The target is a cadherin domain-containing protein from a Fimbriimonadaceae bacterium, or possibly one domain of it.

Target sequence: MKTWQVIAAASAVYLGGCAGFAAYVPDGNTNTGGTPLQCAAITLSTNTNPQAPQGSDTEEVLQITNGQVNTLHGRSPGDAVVTLSITGLPNGLGFTFADGETQPTRTVPLNSTWNEDIHYLPDGTIQPGDYQVTIRAQEQGCPAVTQNVTVSVIGGG

Starting nanobody, numbered sequentially rather than by an antibody scheme: EVQLLESGGGLVQPGGSLRLSCAASGRTSGIFVMGWFRQAPGKGREFVATIIWSVGRPYYGDSVKGRFTISRDNSKNTAYLQMNSLRAEDTAVYYCAALDNQHLSVRDPGNMDYWGQGTQVTVSS

Structure prediction before any mutation:
Amino acid sequence: MKTWQVIAAASAVYLGGCAGFAAYVPDGNTNTGGTPLQCAAITLSTNTNPQAPQGSDTEEVLQITNGQVNTLHGRSPGDAVVTLSITGLPNGLGFTFADGETQPTRTVPLNSTWNEDIHYLPDGTIQPGDYQVTIRAQEQGCPAVTQNVTVSVIGGG
Amino acid sequence: EVQLLESGGGLVQPGGSLRLSCAASGRTSGIFVMGWFRQAPGKGREFVATIIWSVGRPYYGDSVKGRFTISRDNSKNTAYLQMNSLRAEDTAVYYCAALDNQHLSVRDPGNMDYWGQGTQVTVSS
């Protein structure tokens, strides 16, 4: 199926419901304020309170699951292409995705889970304590899916 | 400022080994990573290896995985690149680099804050 613009067709609400017609814009929105109806149902799962000793590499796994595929026109079946990122890192807390990347792109096939090795890298200057960070996975043109994490930096004493 | 002093390059036969060293001096307490990038004639700088300074976690470029090993000695502020099973395509100028910003990719030469002078490695068949 080639990429096509899809026109939303809505049933009149007065008739007891909206007819299900999903509009999607596979390489961009033909309506610049349009709805991102063609977004994969991405979910994130990881340790939400890692214990990270100062000066140590604390390894965790971020699971990125593509549980649904928008079957409307213009999308490759099964694949979601997401960019990963993290926000809220304080000074003294380093972080990488696999291979040392900070904004890698991952392809997650339909009904699959991508296991991303992630690393919390507190140095010796960060004070022990709890720090809030947010991991993000985002398809282009879609809202980000987020996972809040409390990183407990523990002292080396 | 941080200064990076490199050593250890030279001429070696295919299959041979070399060890590069990079000593950091100056205000080194803020270094997040140190490592090497290389530049062959007519090419851009290619990621070779970096090591997270505080914890010792290494990262490697695909072309050198299994053949090169990066390590560090914190007491000497020095990183080492052990290059084994060298091939003609490893011929390049090897640049030591360091990055302070803990939130940038460790693989991108454009992120690096400090560079060494470069060391020629030549693998002659």

Every structure and binding outcome here is a computed prediction, and none has been measured.

## His103Arg

His103, in the binder's CDR3, rests against target Leu89 and hydrogen-bonds to the backbone of Pro90 and Leu93. Can arginine do that job in His103Arg?

Predicted affinity falls sharply, and the starting design is kept. The mutant cannot be placed reliably on the target. Arginine can donate hydrogen bonds too, but it may be too long to meet the same backbone groups.

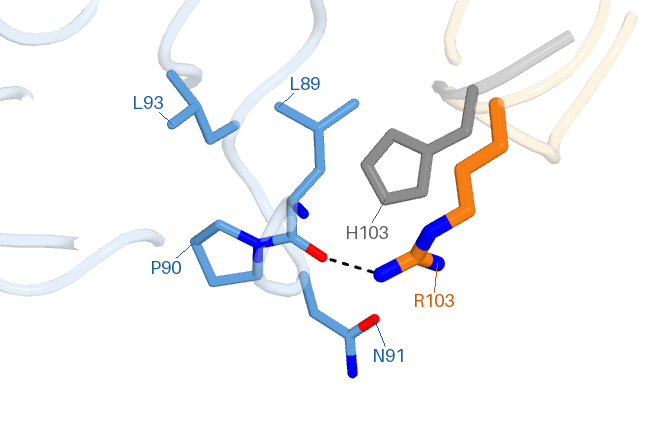
His103Arg, with the old side chain in gray, the new one in orange, and target Leu89, Pro90 and Leu93 in blue. These views use one predicted model apiece and draw its polar contacts as dashes; the text goes by what most predictions agree on, which may be fewer bonds.

## Val55Leu

In CDR2, Val55 lies against the target loop of Gly55, Ser56 and Asp57. What does one more carbon do in Val55Leu?

The mutation is predicted to be damaging and is dropped. No dependable binding pose emerges, so we can only suspect that leucine fits this loop less well than compact valine.

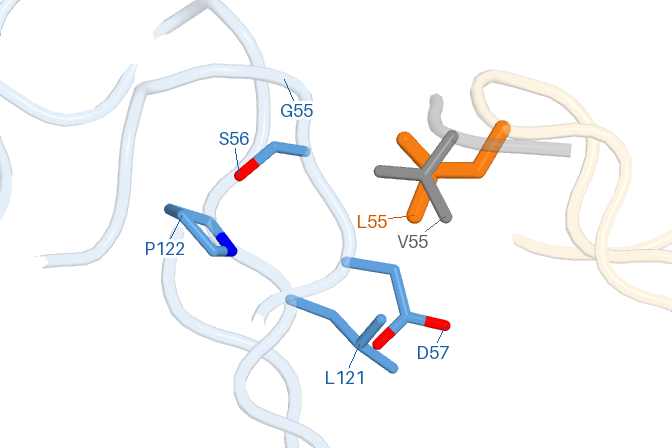
Val55Leu beside target Gly55, Ser56 and Asp57.

## Ser54Arg

The neighboring binder residue, Ser54, touches target Asp123. What happens when Ser54Arg puts a long, positive side chain here?

Predicted affinity rises, and this mutant becomes the best design so far. You might expect a salt bridge with Asp123, but Arg54 instead lies against target Gly55. Binder Val55 gives up that glycine, and binder Gln102 loses its hydrogen bond to the backbone of target Gly92. Extra reach may help, though the contacts do not clearly explain the gain.

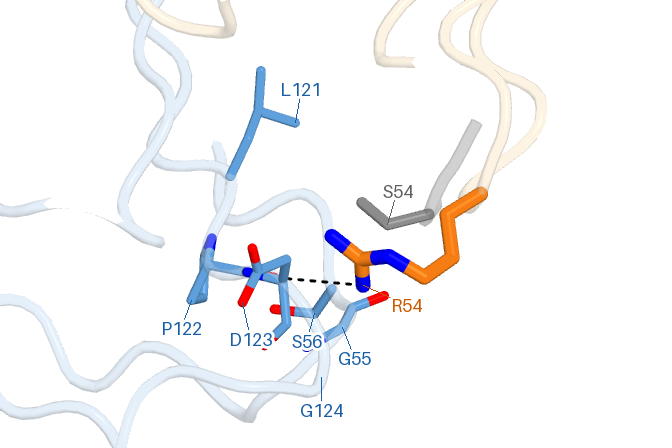
Ser54Arg near target Gly55, Leu121, Pro122 and Asp123.

## Gln102Phe

Gln102 in CDR3 now sits against target Gly92 and Gly94. How does an aromatic ring fare over these glycines in Gln102Phe?

It underperforms badly in silico against the best design so far, so glutamine stays. The mutant has no convincing pose. A rigid ring probably cannot follow this stretch of backbone as a flexible, polar side chain can.

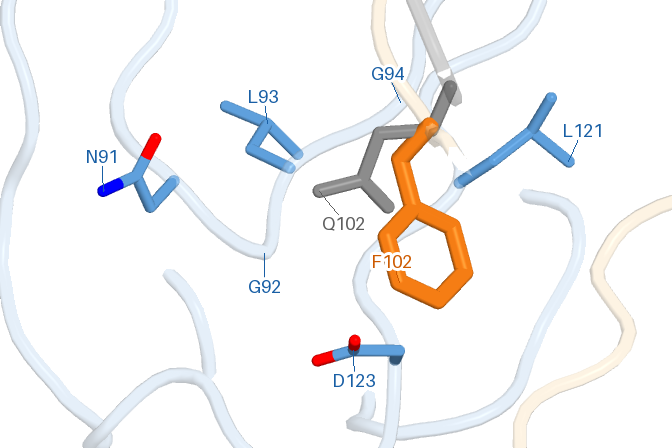
Gln102Phe with target Gly92, Gly94 and Asp123.

## Ile52Arg

Ile52 in CDR2 makes a hydrophobic contact with target Leu121. What would you expect from a second new arginine, Ile52Arg?

The predicted effect is strongly negative, and Ile52 is retained. Arg52 still touches Leu121, but binder Phe32 no longer does. Binder Arg54 cedes target Gly55 to Val55, and binder His103 loses its bond to target Pro90. A new salt bridge from binder Lys65 to target Asp99 does not compensate. The long, charged side chain likely disrupts the hydrophobic cluster around Leu121.

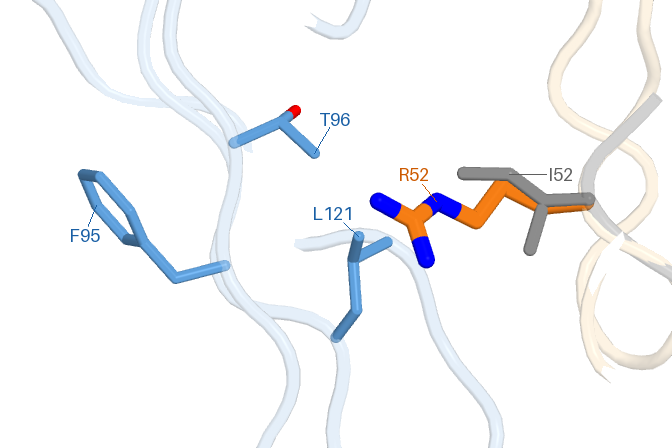
Ile52Arg alongside target Phe95, Thr96 and Leu121.

## Ser105Tyr

Ser105 in CDR3 hydrogen-bonds to the backbone of target Gly100, while its own backbone bonds to Thr102. How does the interface respond to Ser105Tyr?

Predicted affinity falls steeply, and the mutation is discarded. With no trustworthy pose to inspect, we can only infer that a bulky ring hinders the close approach of the two loops.

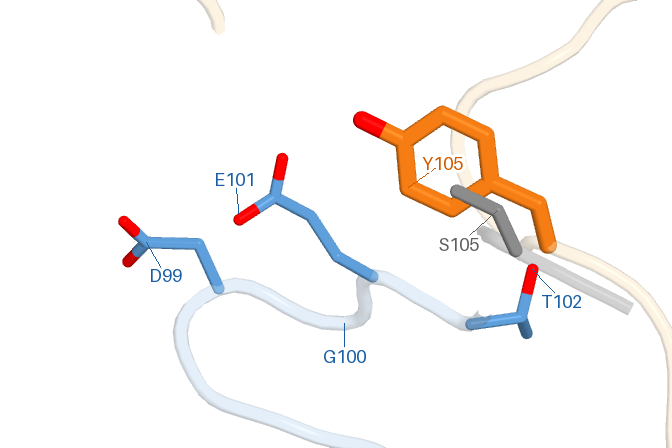
Ser105Tyr beside target Asp99, Gly100, Glu101 and Thr102.

## His103Asn

Return to binder His103 and its contacts with target Leu89, Pro90 and Leu93. Can a smaller polar side chain stand in, as in His103Asn?

This mutation is predicted to be severely damaging, so histidine remains. The binding mode becomes uncertain. Since both a longer and a shorter hydrogen-bond donor do poorly, the ring's particular combination of shape and bonding geometry seems to matter.

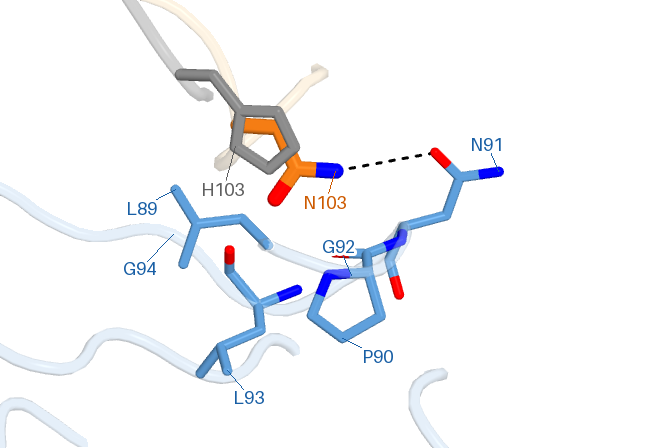
His103Asn with target residues Leu89 through Gly94.

## Val55Ile

Binder Val55 currently touches target Ser56 and Asp57. What if Val55Ile adds a carbon while keeping valine's branch next to the backbone?

The mutant underperforms in silico and is set aside. Ile55 keeps both contacts and also reaches target Gly55 and Leu121, but binder Arg54 loses its contact with that glycine. Together with the leucine result, this suggests limited room. Touching more of the target need not mean fitting it better.

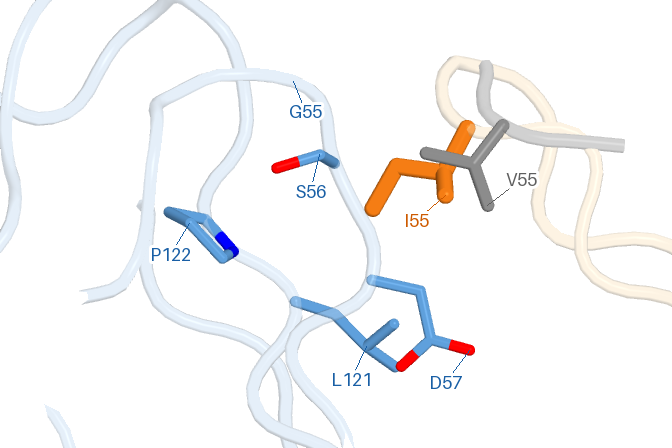
Val55Ile near target Gly55, Ser56, Asp57 and Leu121.

## Phe32Tyr

Phe32 in CDR1 leans on target Leu121. What difference does a single hydroxyl make in Phe32Tyr?

The predicted effect is negative, and phenylalanine is kept. Tyr32 only grazes target Phe95, Thr96 and Leu121. Elsewhere, binder Tyr59 gains a contact with Thr96, and target Gly55 passes from binder Arg54 to Val55. The hydroxyl may nudge the ring away from its hydrophobic partner.

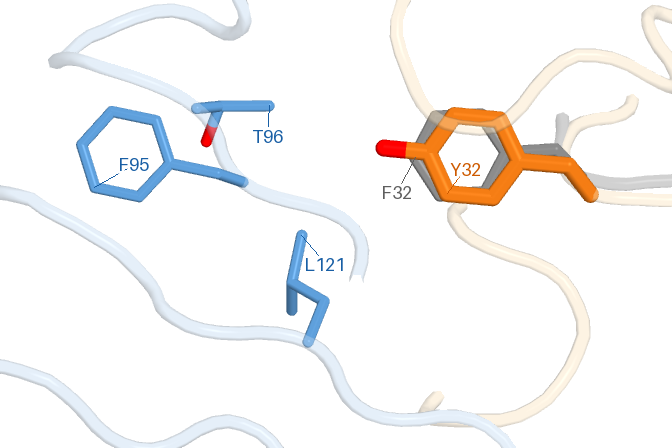
Phe32Tyr with target Phe95, Thr96 and Leu121.

## Ser105Glu

Binder Ser105 still bonds to target Gly100 and Thr102. What does a flexible, acidic side chain bring in Ser105Glu?

It brings a large fall in predicted affinity, so serine stays. No reliable pose is found. Added size may again be the problem, perhaps compounded by repulsion from target Asp99 and Glu101.

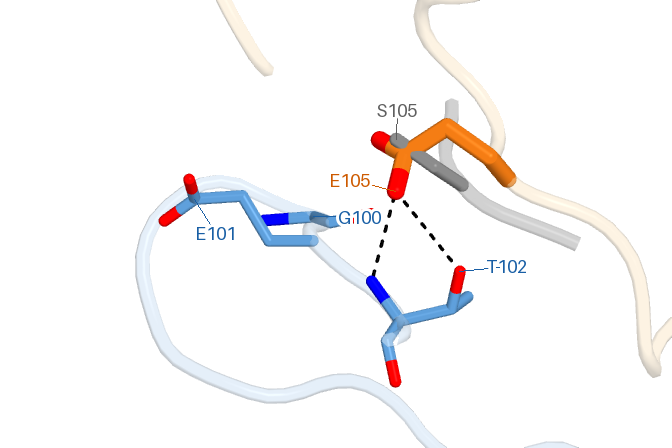
Ser105Glu next to target Gly100, Glu101 and Thr102.

## Leu104Val

Leu104 in CDR3 only brushes target Thr102. Does shortening it with Leu104Val matter?

The mutation is predicted to be advantageous, making Ser54Arg/Leu104Val the best design so far. Val104 hardly meets Thr102 either, and the contacts change at binder Gln102 instead. That residue leaves target Gly94, regains its hydrogen bond to Gly92 and forms a backbone-to-backbone bond with Phe95. Valine's more restricted backbone may favor a loop shape that suits the target.

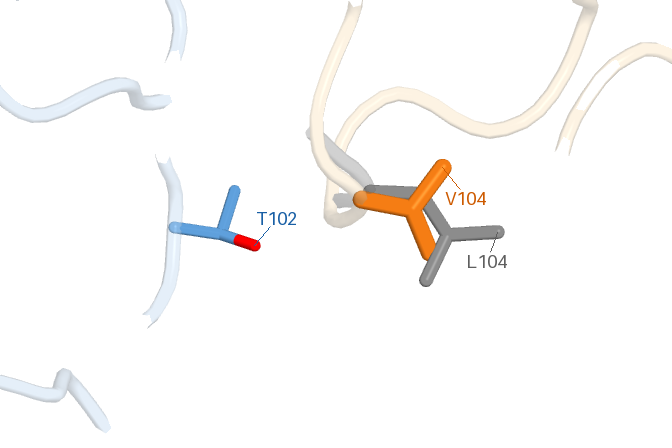
Leu104Val beside target Thr102.

## Tyr59Val

Tyr59 in CDR2 lies against target Asp99 and Gly100. How does valine serve at this position, in Tyr59Val?

The mutant underperforms by a wide margin in silico, and tyrosine is retained. The nanobody's placement is no longer clear. Valine is probably too short to reach the loop that the aromatic ring covers.

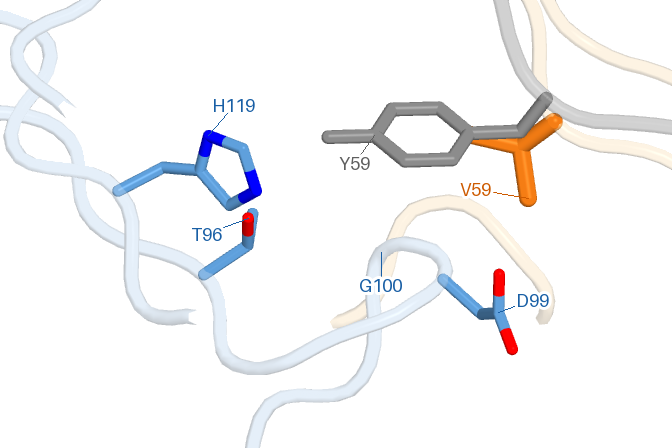
Tyr59Val with target Thr96, Asp99, Gly100 and His119.

## Arg54Phe

In the best design so far, Arg54 touches target Gly55 and Asp123. What follows when Arg54Phe trades its charge for a ring?

Predicted affinity rises, and Ser54Phe/Leu104Val is carried forward as the best design so far. Phe54 keeps both contacts and adds target Leu121 and Pro122, although the backbone bond between binder Gln102 and target Phe95 disappears. The progression from serine to arginine to phenylalanine suggests that covering this partly hydrophobic surface matters more than matching the charge of Asp123.

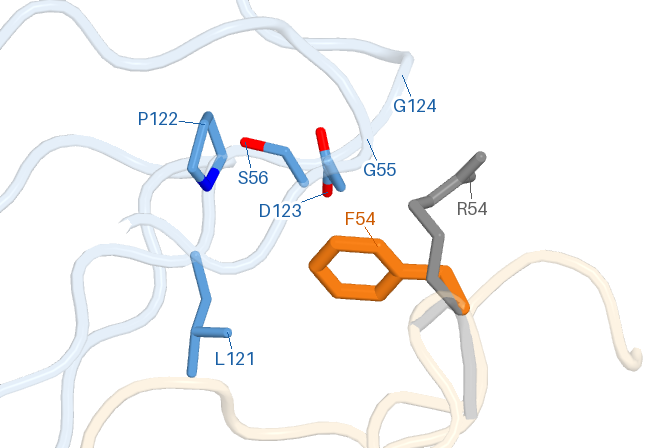
Arg54Phe among target Gly55, Leu121, Pro122 and Asp123.

## Ser105Tyr in a new background

With Phe54 and Val104 in the binder, Ser105 hydrogen-bonds to target Glu101 and, through its backbone, to Thr102. How does Ser105Tyr fare now?

It is again predicted to be damaging, though less severely, and is not adopted. This time there is a pose to read: Tyr105 rests on target Gly100 and Glu101 and keeps the backbone bond, but not the hydrogen bond to Glu101. Binder Arg57 loses its packing against target Asp57, and binder His103 its bond to target Pro90. Accommodating the ring may shift the wider interface.

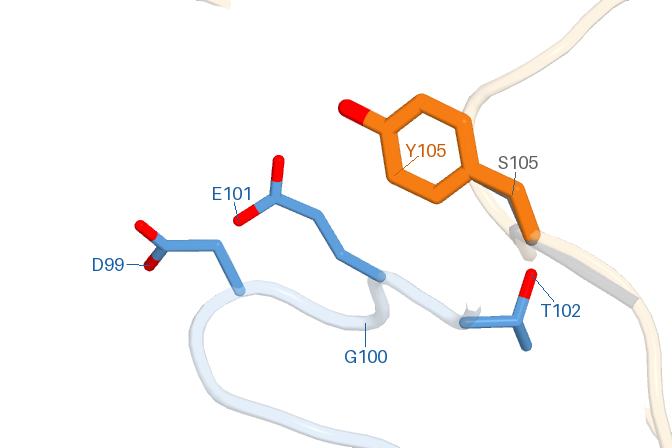
Ser105Tyr alongside target residues Asp99 through Thr102.

## Gln102His

Binder Gln102 now touches target Gly92 and hydrogen-bonds both to its backbone and to Asp123. Can a polar ring take over in Gln102His?

Predicted affinity falls, so glutamine is kept. His102 contacts target Gly92, Gly94 and Asp123 and preserves the Asp123 hydrogen bond. The bond to Gly92 is lost, however, as is the one from binder Arg57 to target His119. Histidine seems to reproduce only part of glutamine's bonding geometry.

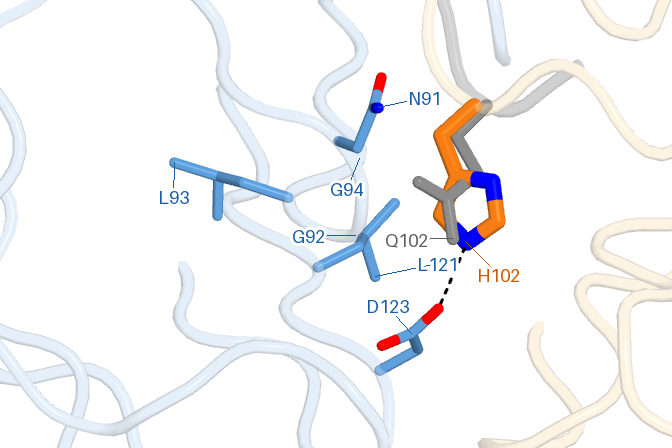
Gln102His near target Gly92, Gly94 and Asp123.

## Ser105Gln

Consider binder Ser105 and its bonds to target Glu101 and Thr102. What about a side chain that is polar, flexible and uncharged, as in Ser105Gln?

The predicted effect is strongly negative, and Ser105 remains. Gln105 touches both residues and holds the backbone bond, but makes no hydrogen bond to Glu101. Binder Arg57 also loses its bond to target His119. Tyrosine, glutamate and glutamine are all larger than serine, which suggests a need for a small side chain, though size alone does not explain how much each costs.

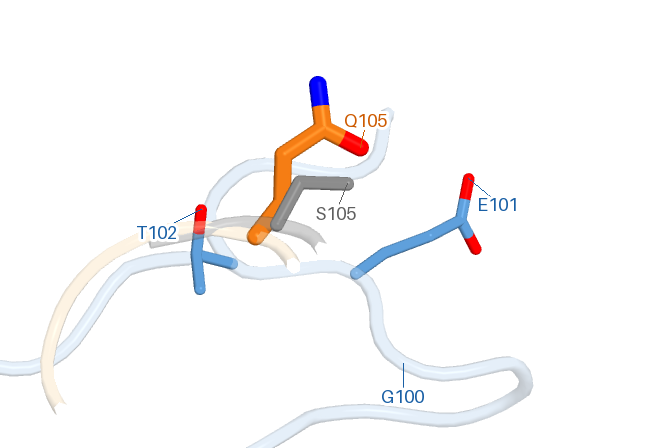
Ser105Gln with target Gly100, Glu101 and Thr102.

## Phe32Ile

Binder Phe32 still meets target Leu121. Will another hydrophobic residue do as well, in Phe32Ile?

The mutation is predicted to be highly damaging and is dropped. Ile32 has no consistent contact with the target, and the only gain is binder Gln102 touching target Gly94. Isoleucine probably lacks the reach and, like tyrosine, gives up firm packing against Leu121.

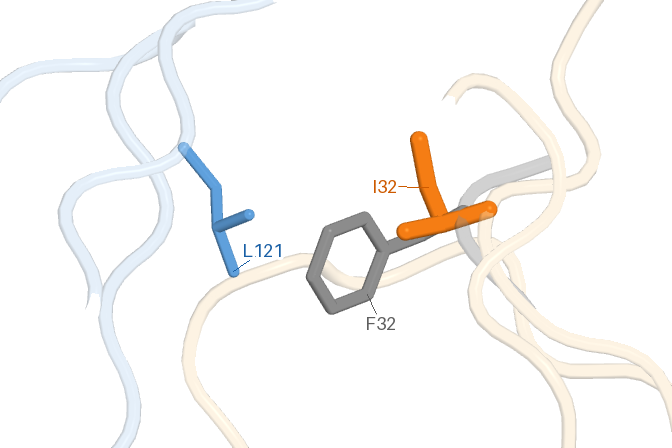
Phe32Ile shown with target Leu121.

## Gln102Thr

Binder Gln102 links the target's Gly92 backbone and Asp123. What happens when Gln102Thr offers a hydroxyl on a shorter side chain?

Predicted affinity falls a long way, and glutamine stays. Thr102 touches target Gly94 but makes neither hydrogen bond, and binder Arg57 loses its bond to target His119. Taken with phenylalanine and histidine, this implies that the position needs reach, flexibility and polarity together.

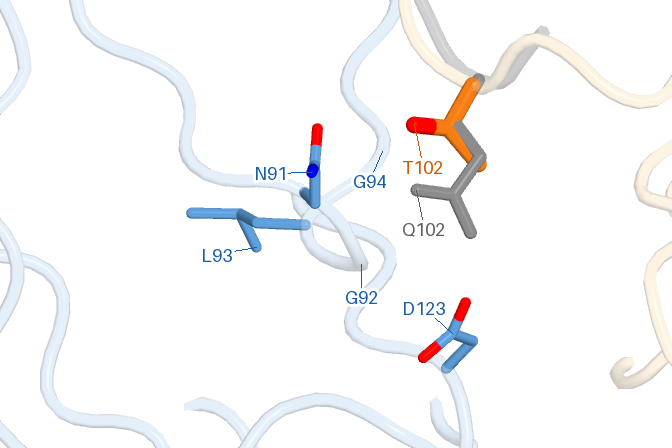
Gln102Thr beside target Gly92, Gly94 and Asp123.

## What does this target want from a binder?

The best design overall is Ser54Phe/Leu104Val, which far outperforms the starting nanobody in silico and has a confidently predicted interface.

Final sequence: EVQLLESGGGLVQPGGSLRLSCAASGRTSGIFVMGWFRQAPGKGREFVATIIWFVGRPYYGDSVKGRFTISRDNSKNTAYLQMNSLRAEDTAVYYCAALDNQHVSVRDPGNMDYWGQGTQVTVSS

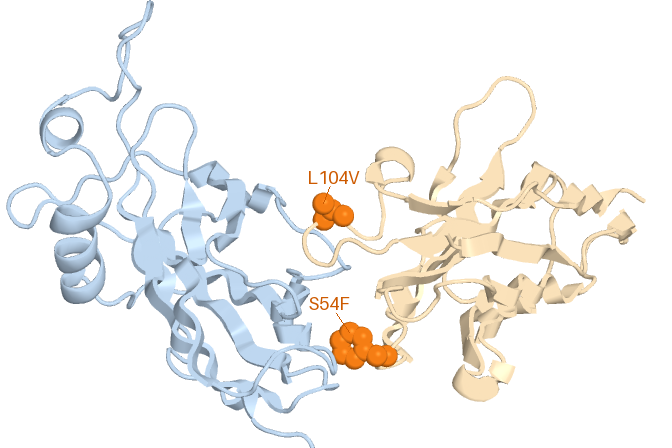
The final complex, with the target in pale blue, the binder in pale orange, and the Ser54Phe/Leu104Val side chains as orange spheres.

The predictions favor a hydrophobic cluster around target Leu121, built from binder Phe32, Ile52 and Phe54, with compact Val55 beside it on target Ser56 and Asp57. Binder Arg57, never mutated here, forms modelled salt bridges with target Asp57 and Glu59 and a hydrogen bond to His119.

Along the target's Leu89 to Leu93 segment, they favor precisely shaped polar side chains that bond to backbone: glutamine at binder position 102 and histidine at 103. Valine is preferred to leucine at 104, perhaps for loop shape. The acidic target loop from Asp99 to Thr102 is met by the binder's large aromatic Tyr59 and small polar Ser105. Two untested binder residues join them, Val106 with a backbone bond to target Gly100 and Arg107 with a salt bridge to Glu101.

On the binder, the predictions argue against charge at 52, a hydroxyl or shorter side chain at 32, extra bulk at 55 or 105, a small residue at 59, and replacing Gln102 or His103 merely because another side chain can also make hydrogen bonds.